# Reading a Designed Interface: A Minibinder Against a MarR-Type Domain

The target is an HTH marR-type domain-containing protein from Archaea; domains of this family are typically found in DNA-binding transcription regulators. The binder is a 77-residue helical minibinder.

Target sequence: MIKVITFSCKRISKGDLIKCAFALNKTEYNLLIFLLENDKKYTASQISELMRLDRTTIQKAVKDLVGKGLVVRLQRNIRGGGYTFLYAINGKEDIKGKIKRVIHTWCKGVEEAISDL

Starting design: DEELEEFLRLNLSVAKNSSDDEVVSFGISMLYFFYQEGEMSREEVERMLREIKEAQKLSPEAQKAIDSYLKYVEENQ

Here is the predicted structure of the unmutated complex.
């Protein structure tokens, strides 16, 4: 068990574990990391400019991250009518806790599978 | 690679038997990850994903993910 996990950890980066824990594609992962490193509120246009990705791509990625509870969408009304959306990380420590819980529980399942041999 | 094969078998067992939907989803994503890295054949990853799908009553989110992965695997012919 330890030998298998140690070998697999050499092949699986921290980023790959995060992608697997939340089922993220590359764009969603990069967006999540951007927001974790820059804990501010951004419009989709601001993210598009900073990450050099088109706005439609960013809008799809943030929608998925919001649906997974990793990003929060905030509505800001603008003077003169209309509104815009701001996006921010949804609890950095909560995200870390979710990753640790999933990996810990998975490891426990592996230990049980070995014990049933 | 014997260590990878053992890892994949244990991961498959966890994904098929866990009562934790997030752990099942994690196991599904790990299989897809190794497929994308070229460590698994198309036939192997498809077989394992279908085994999980048939062994588990997947949450709507896990069902969407596994179906998306199977579609991608089949389209890369």
């Amino acid at each position: 068990m330890i030998k298998v996990i140690t070998f697999s950890c050499k092949r699986i980066s921290k980023g790959d574990l995060i992608k697997c824990a939340f089922a993220l594609n590359k764009t969603e992962y990069n967006l999540l990391i951007f927001l974790l490193e820059n804990d501010k509120k951004y419009t989709a246009s601001q993210i598009s400019e900073l990450m050099r990705l088109d706005r439609t791509t960013i809008q799809k990625a943030v929608k998925d991250l919001v649906g997974k509870g990793l990003v929060v969408r905030l509505q800001r009304n603008i003077r003169g009518g209309g509104y815009t959306f701001l996006y921010a990380i949804n609890g950095k420590e909560d995200i870390k806790g979710k990753i640790k819980r999933v990996i810990h529980t998975w490891c426990k399942g592996v230990e049980e599978a070995i014990s049933d041999l | 690679d014997e260590e990878l094969e053992e890892f994949l078998r244990l991961n498959l067992s966890v994904a098929k038997n866990s009562s934790d939907d997030e752990v099942v989803s994690f196991g599904i994503s790990m299989l897809y990850f190794f497929y994308q890295e070229g460590e698994m054949s198309r036939e192997e990853v498809e077989r394992m994903l279908r085994e999980i799908k048939e062994a588990q009553k997947l949450s709507p989110e896990a069902q969407k993910a596994i179906d998306s992965y199977l579609k991608y695997v089949e389209e890369n012919q």

Everything below, structures and outcomes alike, was computed from a model's own view of the interface; no binding was measured.

In the starting model, the binder laid its first two helices against two stretches of the target: one running from V4 to A23, the other from K98 to D116. The middle of the interface was greasy. Binder F26, on helix 2, sat among the target's L17, C20, A21, V102 and W106, while binder F7, L10 and V14 lined helix 1. Polar contacts surrounded this core. Binder D1 formed a salt bridge with the target's R11, binder D20 and E22 both paired with the target's R101, and binder N11 hydrogen-bonded to the target's W106.

Each variant below was built on the best design so far, called the parent sequence, and judged against it.

## Trial 1: F26Y

The F26Y substitution, in the middle of helix 2, is predicted to destabilize the complex by a wide margin, so the parent sequence stayed as it was. F26 had packed against the target's L17, C20, A21, V102 and W106. With tyrosine there, the model no longer settled on a trustworthy placement, so no new contacts can be read. The likely problem is polarity: tyrosine keeps the ring but brings a hydroxyl into a mostly greasy pocket.

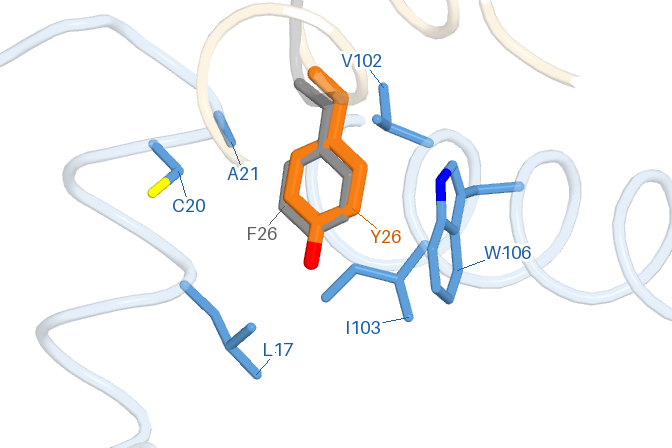
F26Y in close-up, with the old side chain in gray, the new one in orange and the target's L17, C20, A21, V102, I103 and W106 in blue. The close-ups each come from a single predicted structure, whose polar contacts are dashed; the text counts only contacts that most of the models share.

## Trial 2: F26Y/E39D

This variant paired F26Y with E39D, a substitution in a loop after helix 2. It is expected to hurt binding badly, and neither change was kept. E39 had made only a marginal contact with the target's R11, whereas F26 filled the greasy pocket described above. Again the model gave no reliable placement. The buried hydroxyl is a sufficient explanation, since F26Y had done similar damage alone; what E39D contributed cannot be told.

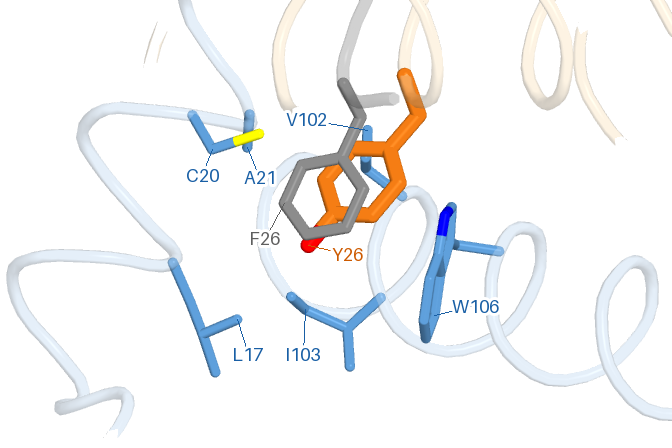
F26Y, shown with the target's L17, C20, A21, V102, I103 and W106.

## Trial 3: E6F/S29L

E6F lies on helix 1 and S29L on helix 2. Together they are predicted to destabilize the complex severely, and the parent sequence was retained. E6 had no lasting contact with the target. S29 did: its side chain hydrogen-bonded to the backbone of the target's C20 and also rested against that residue. Leucine cannot make such a hydrogen bond, which may explain part of the loss, but the pair was never separated and the variant's pose was too uncertain to read.

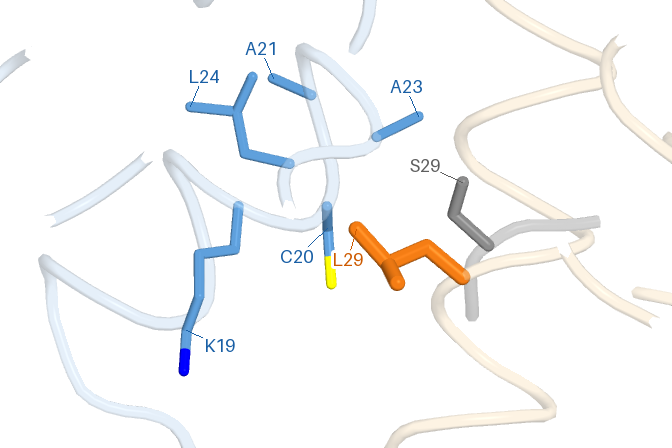
S29L beside the target's K19, C20, A21, A23 and L24.

## Trial 4: N17R/E37R

Here N17R, near the end of helix 1, was combined with E37R on helix 2. The pair is predicted to stabilize the complex, a clear gain, and both substitutions were carried into the new parent sequence. Neither original residue had held a steady contact. R17 now formed a salt bridge with the target's D116, and the side chain of R37 hydrogen-bonded to the backbone of the target's R11, despite sitting near that residue's like charge. Binder L10 lost its contact with the target's V110. Opposite charges meeting at D116 probably helped, though the two edits cannot be credited separately.

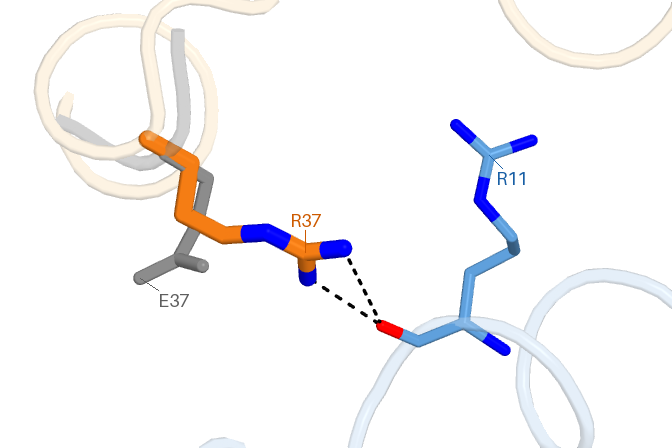
E37R next to the target's R11.

## Trial 5: L4Q/F26I

L4Q on helix 1 and F26I on helix 2 were introduced together, and the result is expected to hurt binding by a large margin. The parent sequence did not change. L4 had packed on the target's F7, and F26 on the target's L17, C20, A21, V102 and W106. No dependable pose emerged for the variant. Both swaps plausibly weakened greasy contacts, glutamine by being polar and isoleucine by lacking an aromatic ring, but their shares remain unknown.

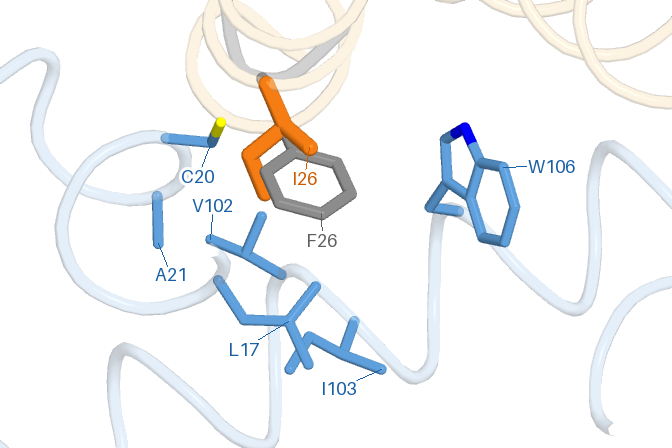
F26I laid onto the earlier design's pose, with the target's L17, C20, A21, V102, I103 and W106.

## Trial 6: N11P/F33M

N11P falls on helix 1 and F33M on helix 2. The combination is predicted to destabilize the complex strongly, so it was dropped. N11 had hydrogen-bonded to the target's W106, while F33 had packed on the target's D16 and C20. The model was unsure where the variant belonged. Proline has no polar side chain with which to replace asparagine's hydrogen bond, a plausible cause, but this trial alone cannot clear or blame F33M.

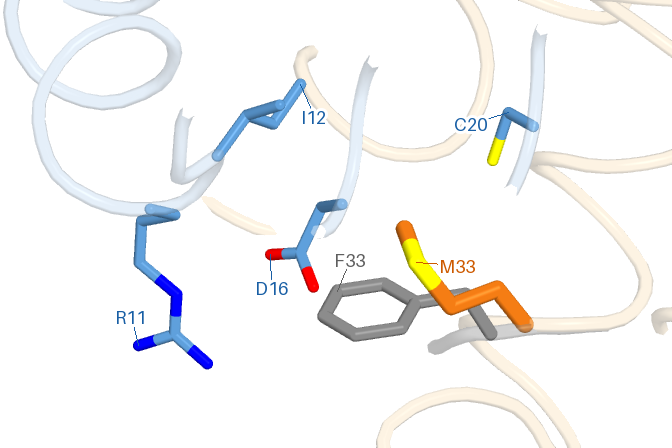
F33M, drawn with the target's R11, I12, D16 and C20.

## Trial 7: M30V

M30V, on helix 2, is expected to hurt binding, though less drastically than the failures before it. The parent sequence therefore kept its methionine. M30 had reached both C20 and W106 of the target; V30 kept C20 but lost W106. Binder F33 also let go of the target's C20. Valine's shorter side chain probably could not span the same gap.

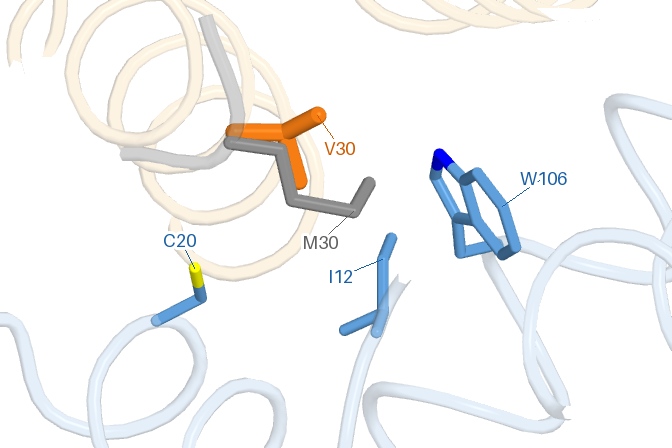
M30V among the target's I12, C20 and W106.

## Trial 8: D1N/F26Y

D1N, at the very start of the binder, was joined with F26Y. The variant is predicted to destabilize the complex by a wide margin, leaving the parent sequence in place. D1 had formed a salt bridge with the target's R11, which neutral asparagine cannot replace. F26 again gave up its purely greasy ring, and again no pose could be trusted. The tyrosine is enough to account for a large loss, given its result alone; any added cost from D1N is hidden.

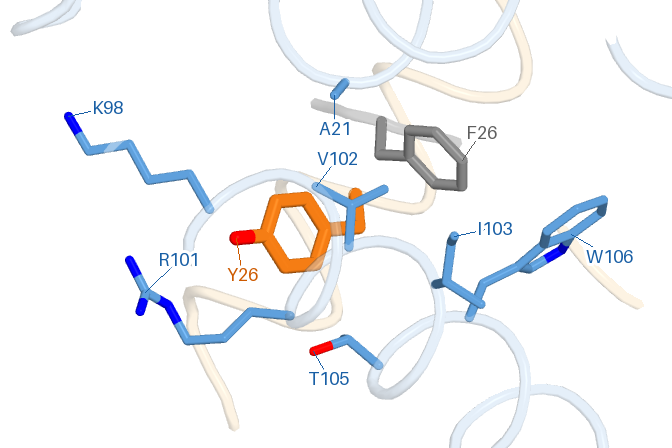
F26Y, with the target's A21, K98, R101, V102, I103, T105 and W106.

## Trial 9: Y72R

Y72R, on helix 4, is predicted to leave binding essentially unchanged, and it was not adopted. Neither the tyrosine nor the arginine held a steady contact with the target. Elsewhere, binder F34 gained a contact with the target's R11 and binder F33 lost one with C20. A position this remote from the target would be expected to matter little.

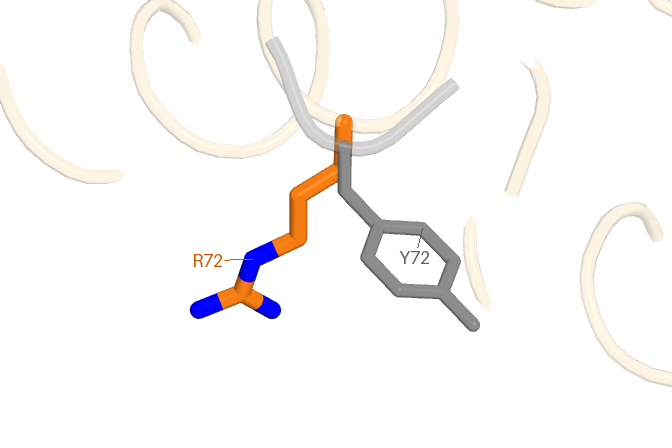
Y72R, at a site with no target residue close enough to be drawn.

## Trial 10: E22D/M30L

Both E22D and M30L sit on helix 2. As a pair they are predicted to stabilize the complex, and the parent sequence now took up both. D22 kept the salt bridge with the target's R101 but gave up E22's packing on V102. L30 held on to both C20 and W106, as M30 had. Around them, binder L10 regained the target's V110, binder F33 reached I12, and binder F7 lost I12. Leucine is greasy and apparently long enough for this site, but the gain belongs to the pair.

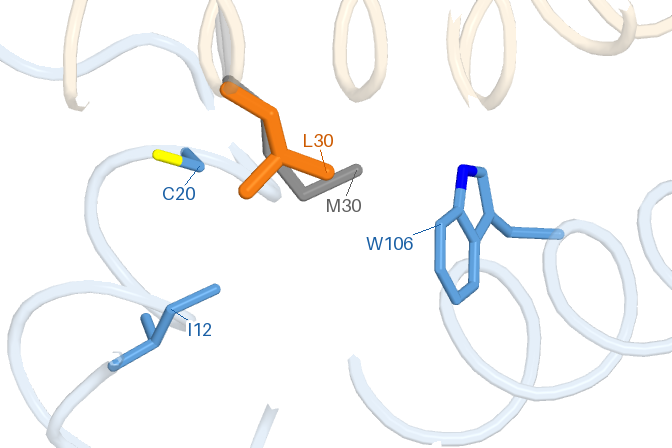
M30L facing the target's I12, C20 and W106.

## Trial 11: N11R/S13D

N11R and S13D, two neighboring changes on helix 1, are together expected to hurt binding severely. The parent sequence was left alone. N11 had hydrogen-bonded to the target's W106, and S13 had made only slight contact with A113. The variant's placement was unreliable. Arginine is much larger than asparagine and charged, so it may not fit beside W106, although S13D could share the blame.

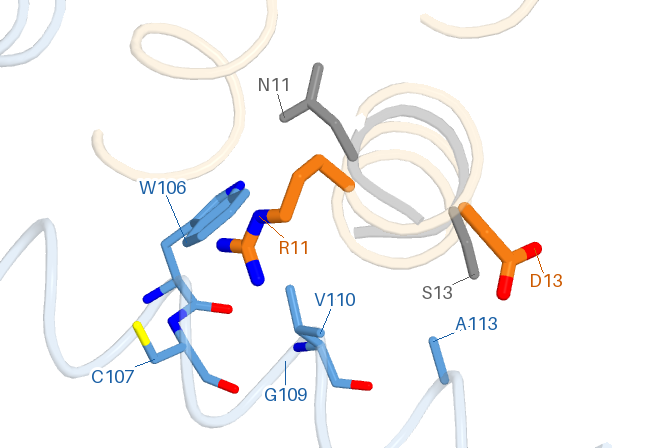
N11R and S13D laid onto the earlier design's pose, with the target's W106, C107, G109, V110 and A113.

## Trial 12: D1S/V23A

D1S, at the binder's first residue, was tested with V23A on helix 2. A large loss is predicted, and neither substitution was kept. D1 had been salt-bridged to the target's R11, and V23 had packed on T105 and W106. Serine carries no charge and alanine offers less greasy surface, so both contacts were probably weakened. With no confident placement, the damage cannot be divided between them.

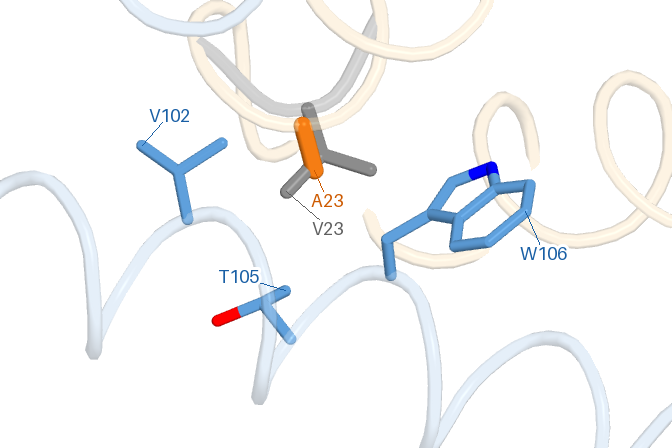
V23A with the target's V102, T105 and W106.

## Trial 13: D1Q

D1Q alone is predicted to destabilize the complex, a plain but not extreme loss, and the parent sequence kept its aspartate. The salt bridge between D1 and the target's R11 disappeared, and Q1 found no steady partner. Binder L10 gained a contact with the target's V4, which evidently did not make up for it. The missing negative charge is the simplest explanation.

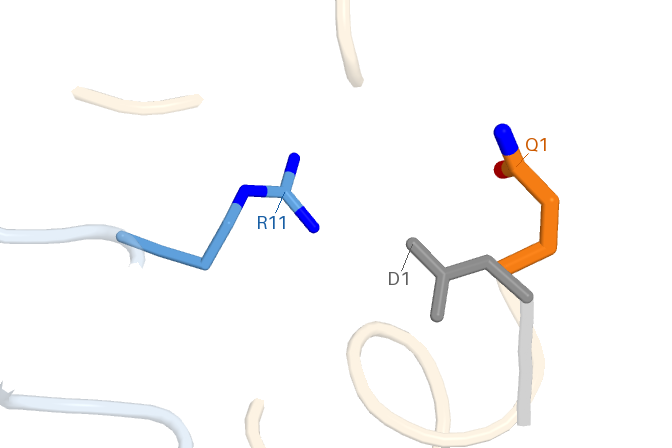
D1Q near the target's R11.

## Trial 14: L10F/R37K

L10F on helix 1 and R37K on helix 2 made up this variant, which is expected to hurt binding by a wide margin. Nothing was carried forward. L10 had packed on the target's V110 and I114, and the side chain of R37 had hydrogen-bonded to the backbone of R11. No clear pose replaced these contacts. Phenylalanine's extra bulk may have been too much for the space, but lysine's part was not isolated.

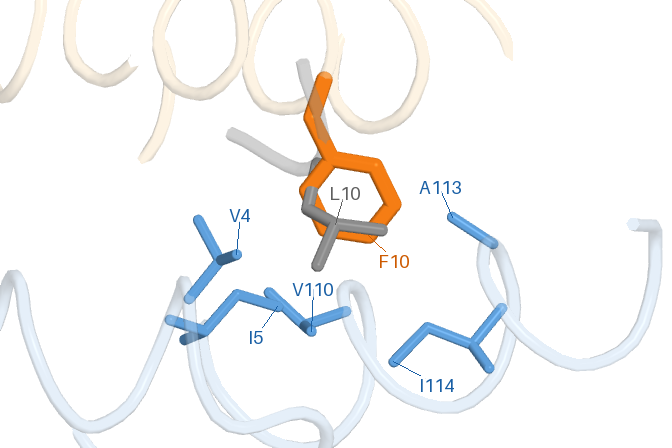
L10F against the target's V4, I5, V110, A113 and I114.

## Trial 15: F33M

F33M, on helix 2, was now tried on its own. It is predicted to stabilize the complex, and methionine entered the parent sequence. M33 kept F33's contacts with the target's D16 and C20 but lost I12. Binder F7 picked up I12 instead, R37 gained a salt bridge with D16, and L10 lost V110. The slimmer side chain may have left R37 room to reach D16's opposite charge. This result also makes F33M a less likely culprit in its earlier pairing with N11P, although the parent had changed in between.

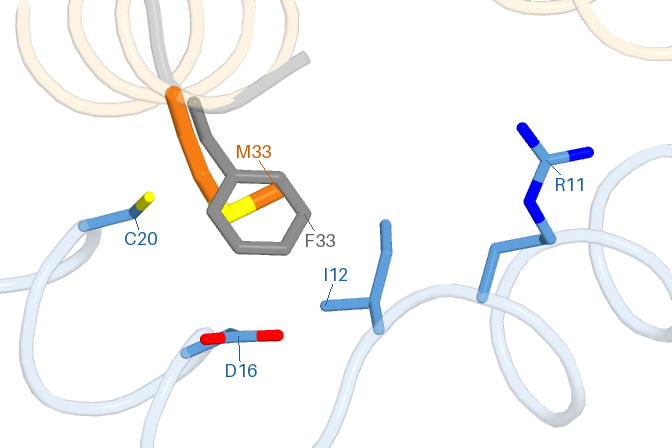
F33M with the target's R11, I12, D16 and C20.

## Trial 16: R17H/D20Q

R17H, on helix 1, and D20Q, in the loop before helix 2, are together predicted to make no real difference. The parent sequence stood. R17 lost its salt bridge with the target's D116, and H17 found no steady contact; Q20 merely grazed R101 and T105 where D20 had bridged R101. Binder L10 regained V110, and D22 gained V102. Those new greasy contacts may have offset the lost charge pairs.

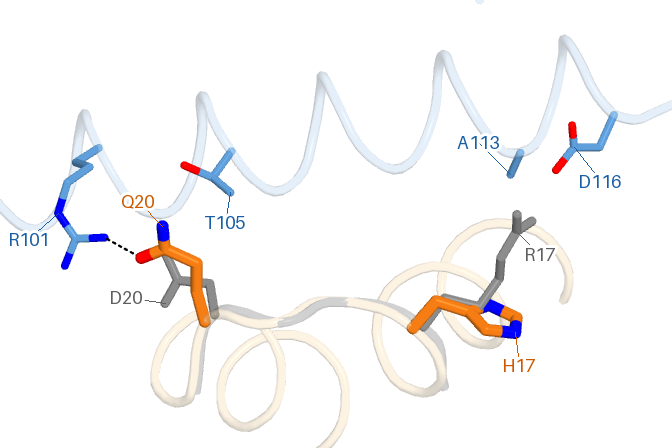
R17H and D20Q, shown with the target's R101, T105, A113 and D116.

## Trial 17: D20E

D20E, in the same loop, is also expected to be neutral, and the aspartate remained. Although glutamate keeps the negative charge, the modelled salt bridge with the target's R101 was lost, leaving a faint contact with T105. D22 gained packing on V102. Since D22 also faces R101, the charge at position 20 may be partly redundant.

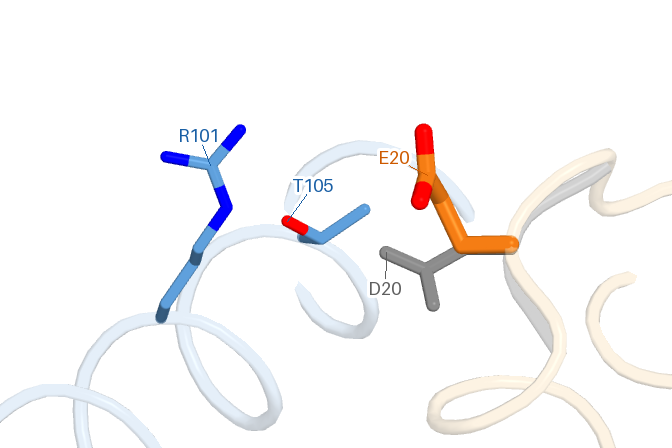
D20E near the target's R101 and T105.

## Trial 18: E3P

E3P, near the start of helix 1, left predicted binding about where it was and was not taken up. E3 had packed on the target's F7; P3 only brushed it. Binder F7, a different residue, lost its contact with the target's V4. The contacts do not show why these losses cost so little.

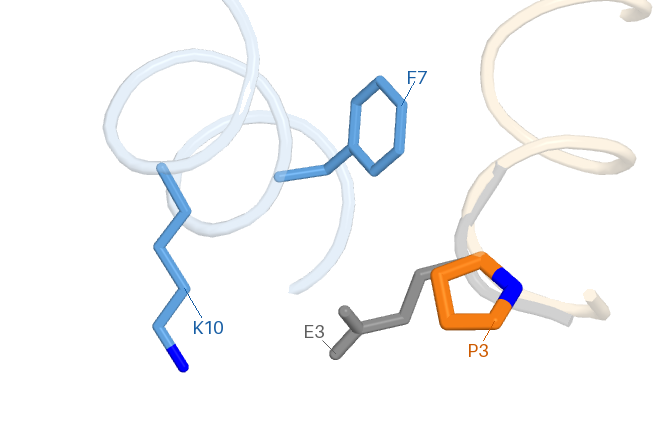
E3P beside the target's F7 and K10.

## Trial 19: E39Y/Y69E

E39Y, in the loop after helix 2, came with Y69E on helix 4. The variant is predicted to destabilize the complex, a moderate setback, and the parent sequence was kept. By this stage E39 formed a salt bridge with the target's R11; Y39 still packed on R11 but had no charge to offer it. Y69's slight contact with A23 vanished. Binder F26 gained I103, while binder F7 lost V4. Losing the charge pair is a likely cause, though Y69E was not tested apart.

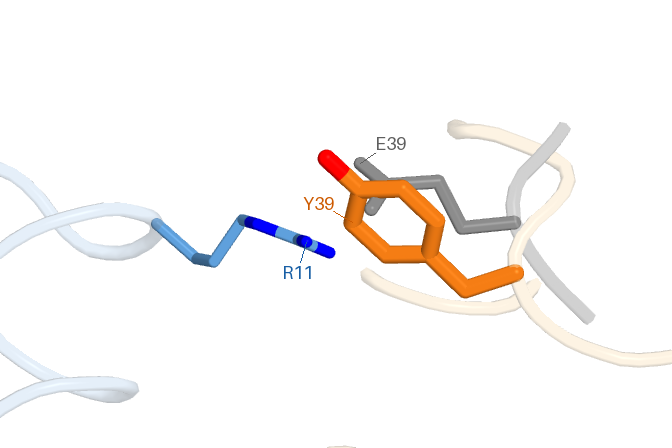
E39Y against the target's R11.

## The Best Design

The best design overall was the parent sequence reached with F33M. It carries N17R/E37R, E22D/M30L and F33M, and is predicted to bind far better than the starting design.

Final sequence: DEELEEFLRLNLSVAKRSSDDDVVSFGISLLYMFYQRGEMSREEVERMLREIKEAQKLSPEAQKAIDSYLKYVEENQ

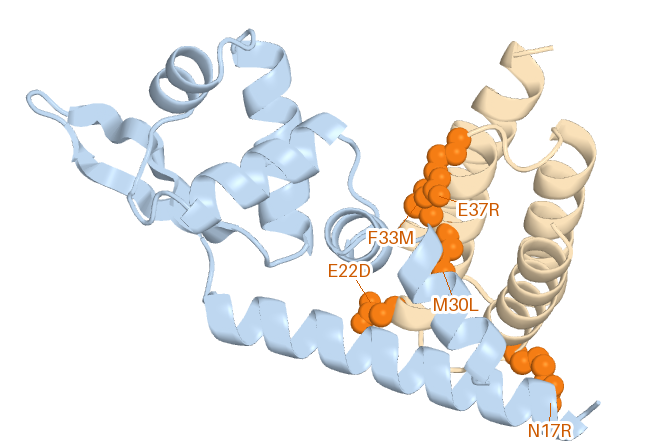
The whole final complex, with the target in pale blue, the binder in pale orange and the side chains that differ from the start as orange spheres.

## What This Target Wants From a Binder

The predictions favor a greasy core ringed by well-placed charge. Position 26 matters most clearly: it calls for phenylalanine, in the pocket formed by the target's L17, C20, A21, V102 and W106. Tyrosine alone was heavily penalized there, and isoleucine failed in a pair. Position 30 wants a greasy side chain long enough to touch both C20 and W106. Leucine did so within a successful pair, while valine fell short. At position 33, methionine improved on phenylalanine when tested alone.

On helix 1, asparagine at position 11 looks worth keeping for its hydrogen bond to W106, and leucine at position 10 for its greasy contacts. Every replacement at these two sites failed, but always alongside another edit, so the case is suggestive rather than settled. The same caution applies to S29 and V23.

The target's R11 favors negative charge nearby. Removing it at position 1 hurt on its own, even though that salt bridge is not among the final design's confident contacts; removing it at position 39 hurt within a pair. Arginine at 37 can still work near R11, using its backbone and the neighboring D16, but it arrived together with R17. Aspartate at 22 keeps a bridge to R101 and, in the final model, adds K98.

Some positions appear forgiving. Changes at 3, 20 and 72 made little predicted difference alone, and losing the R17 bridge cost nothing visible when D20Q accompanied it. The main things to avoid are a polar group in the pocket of F26, a side chain too short at position 30, and the loss of negative charge facing R11.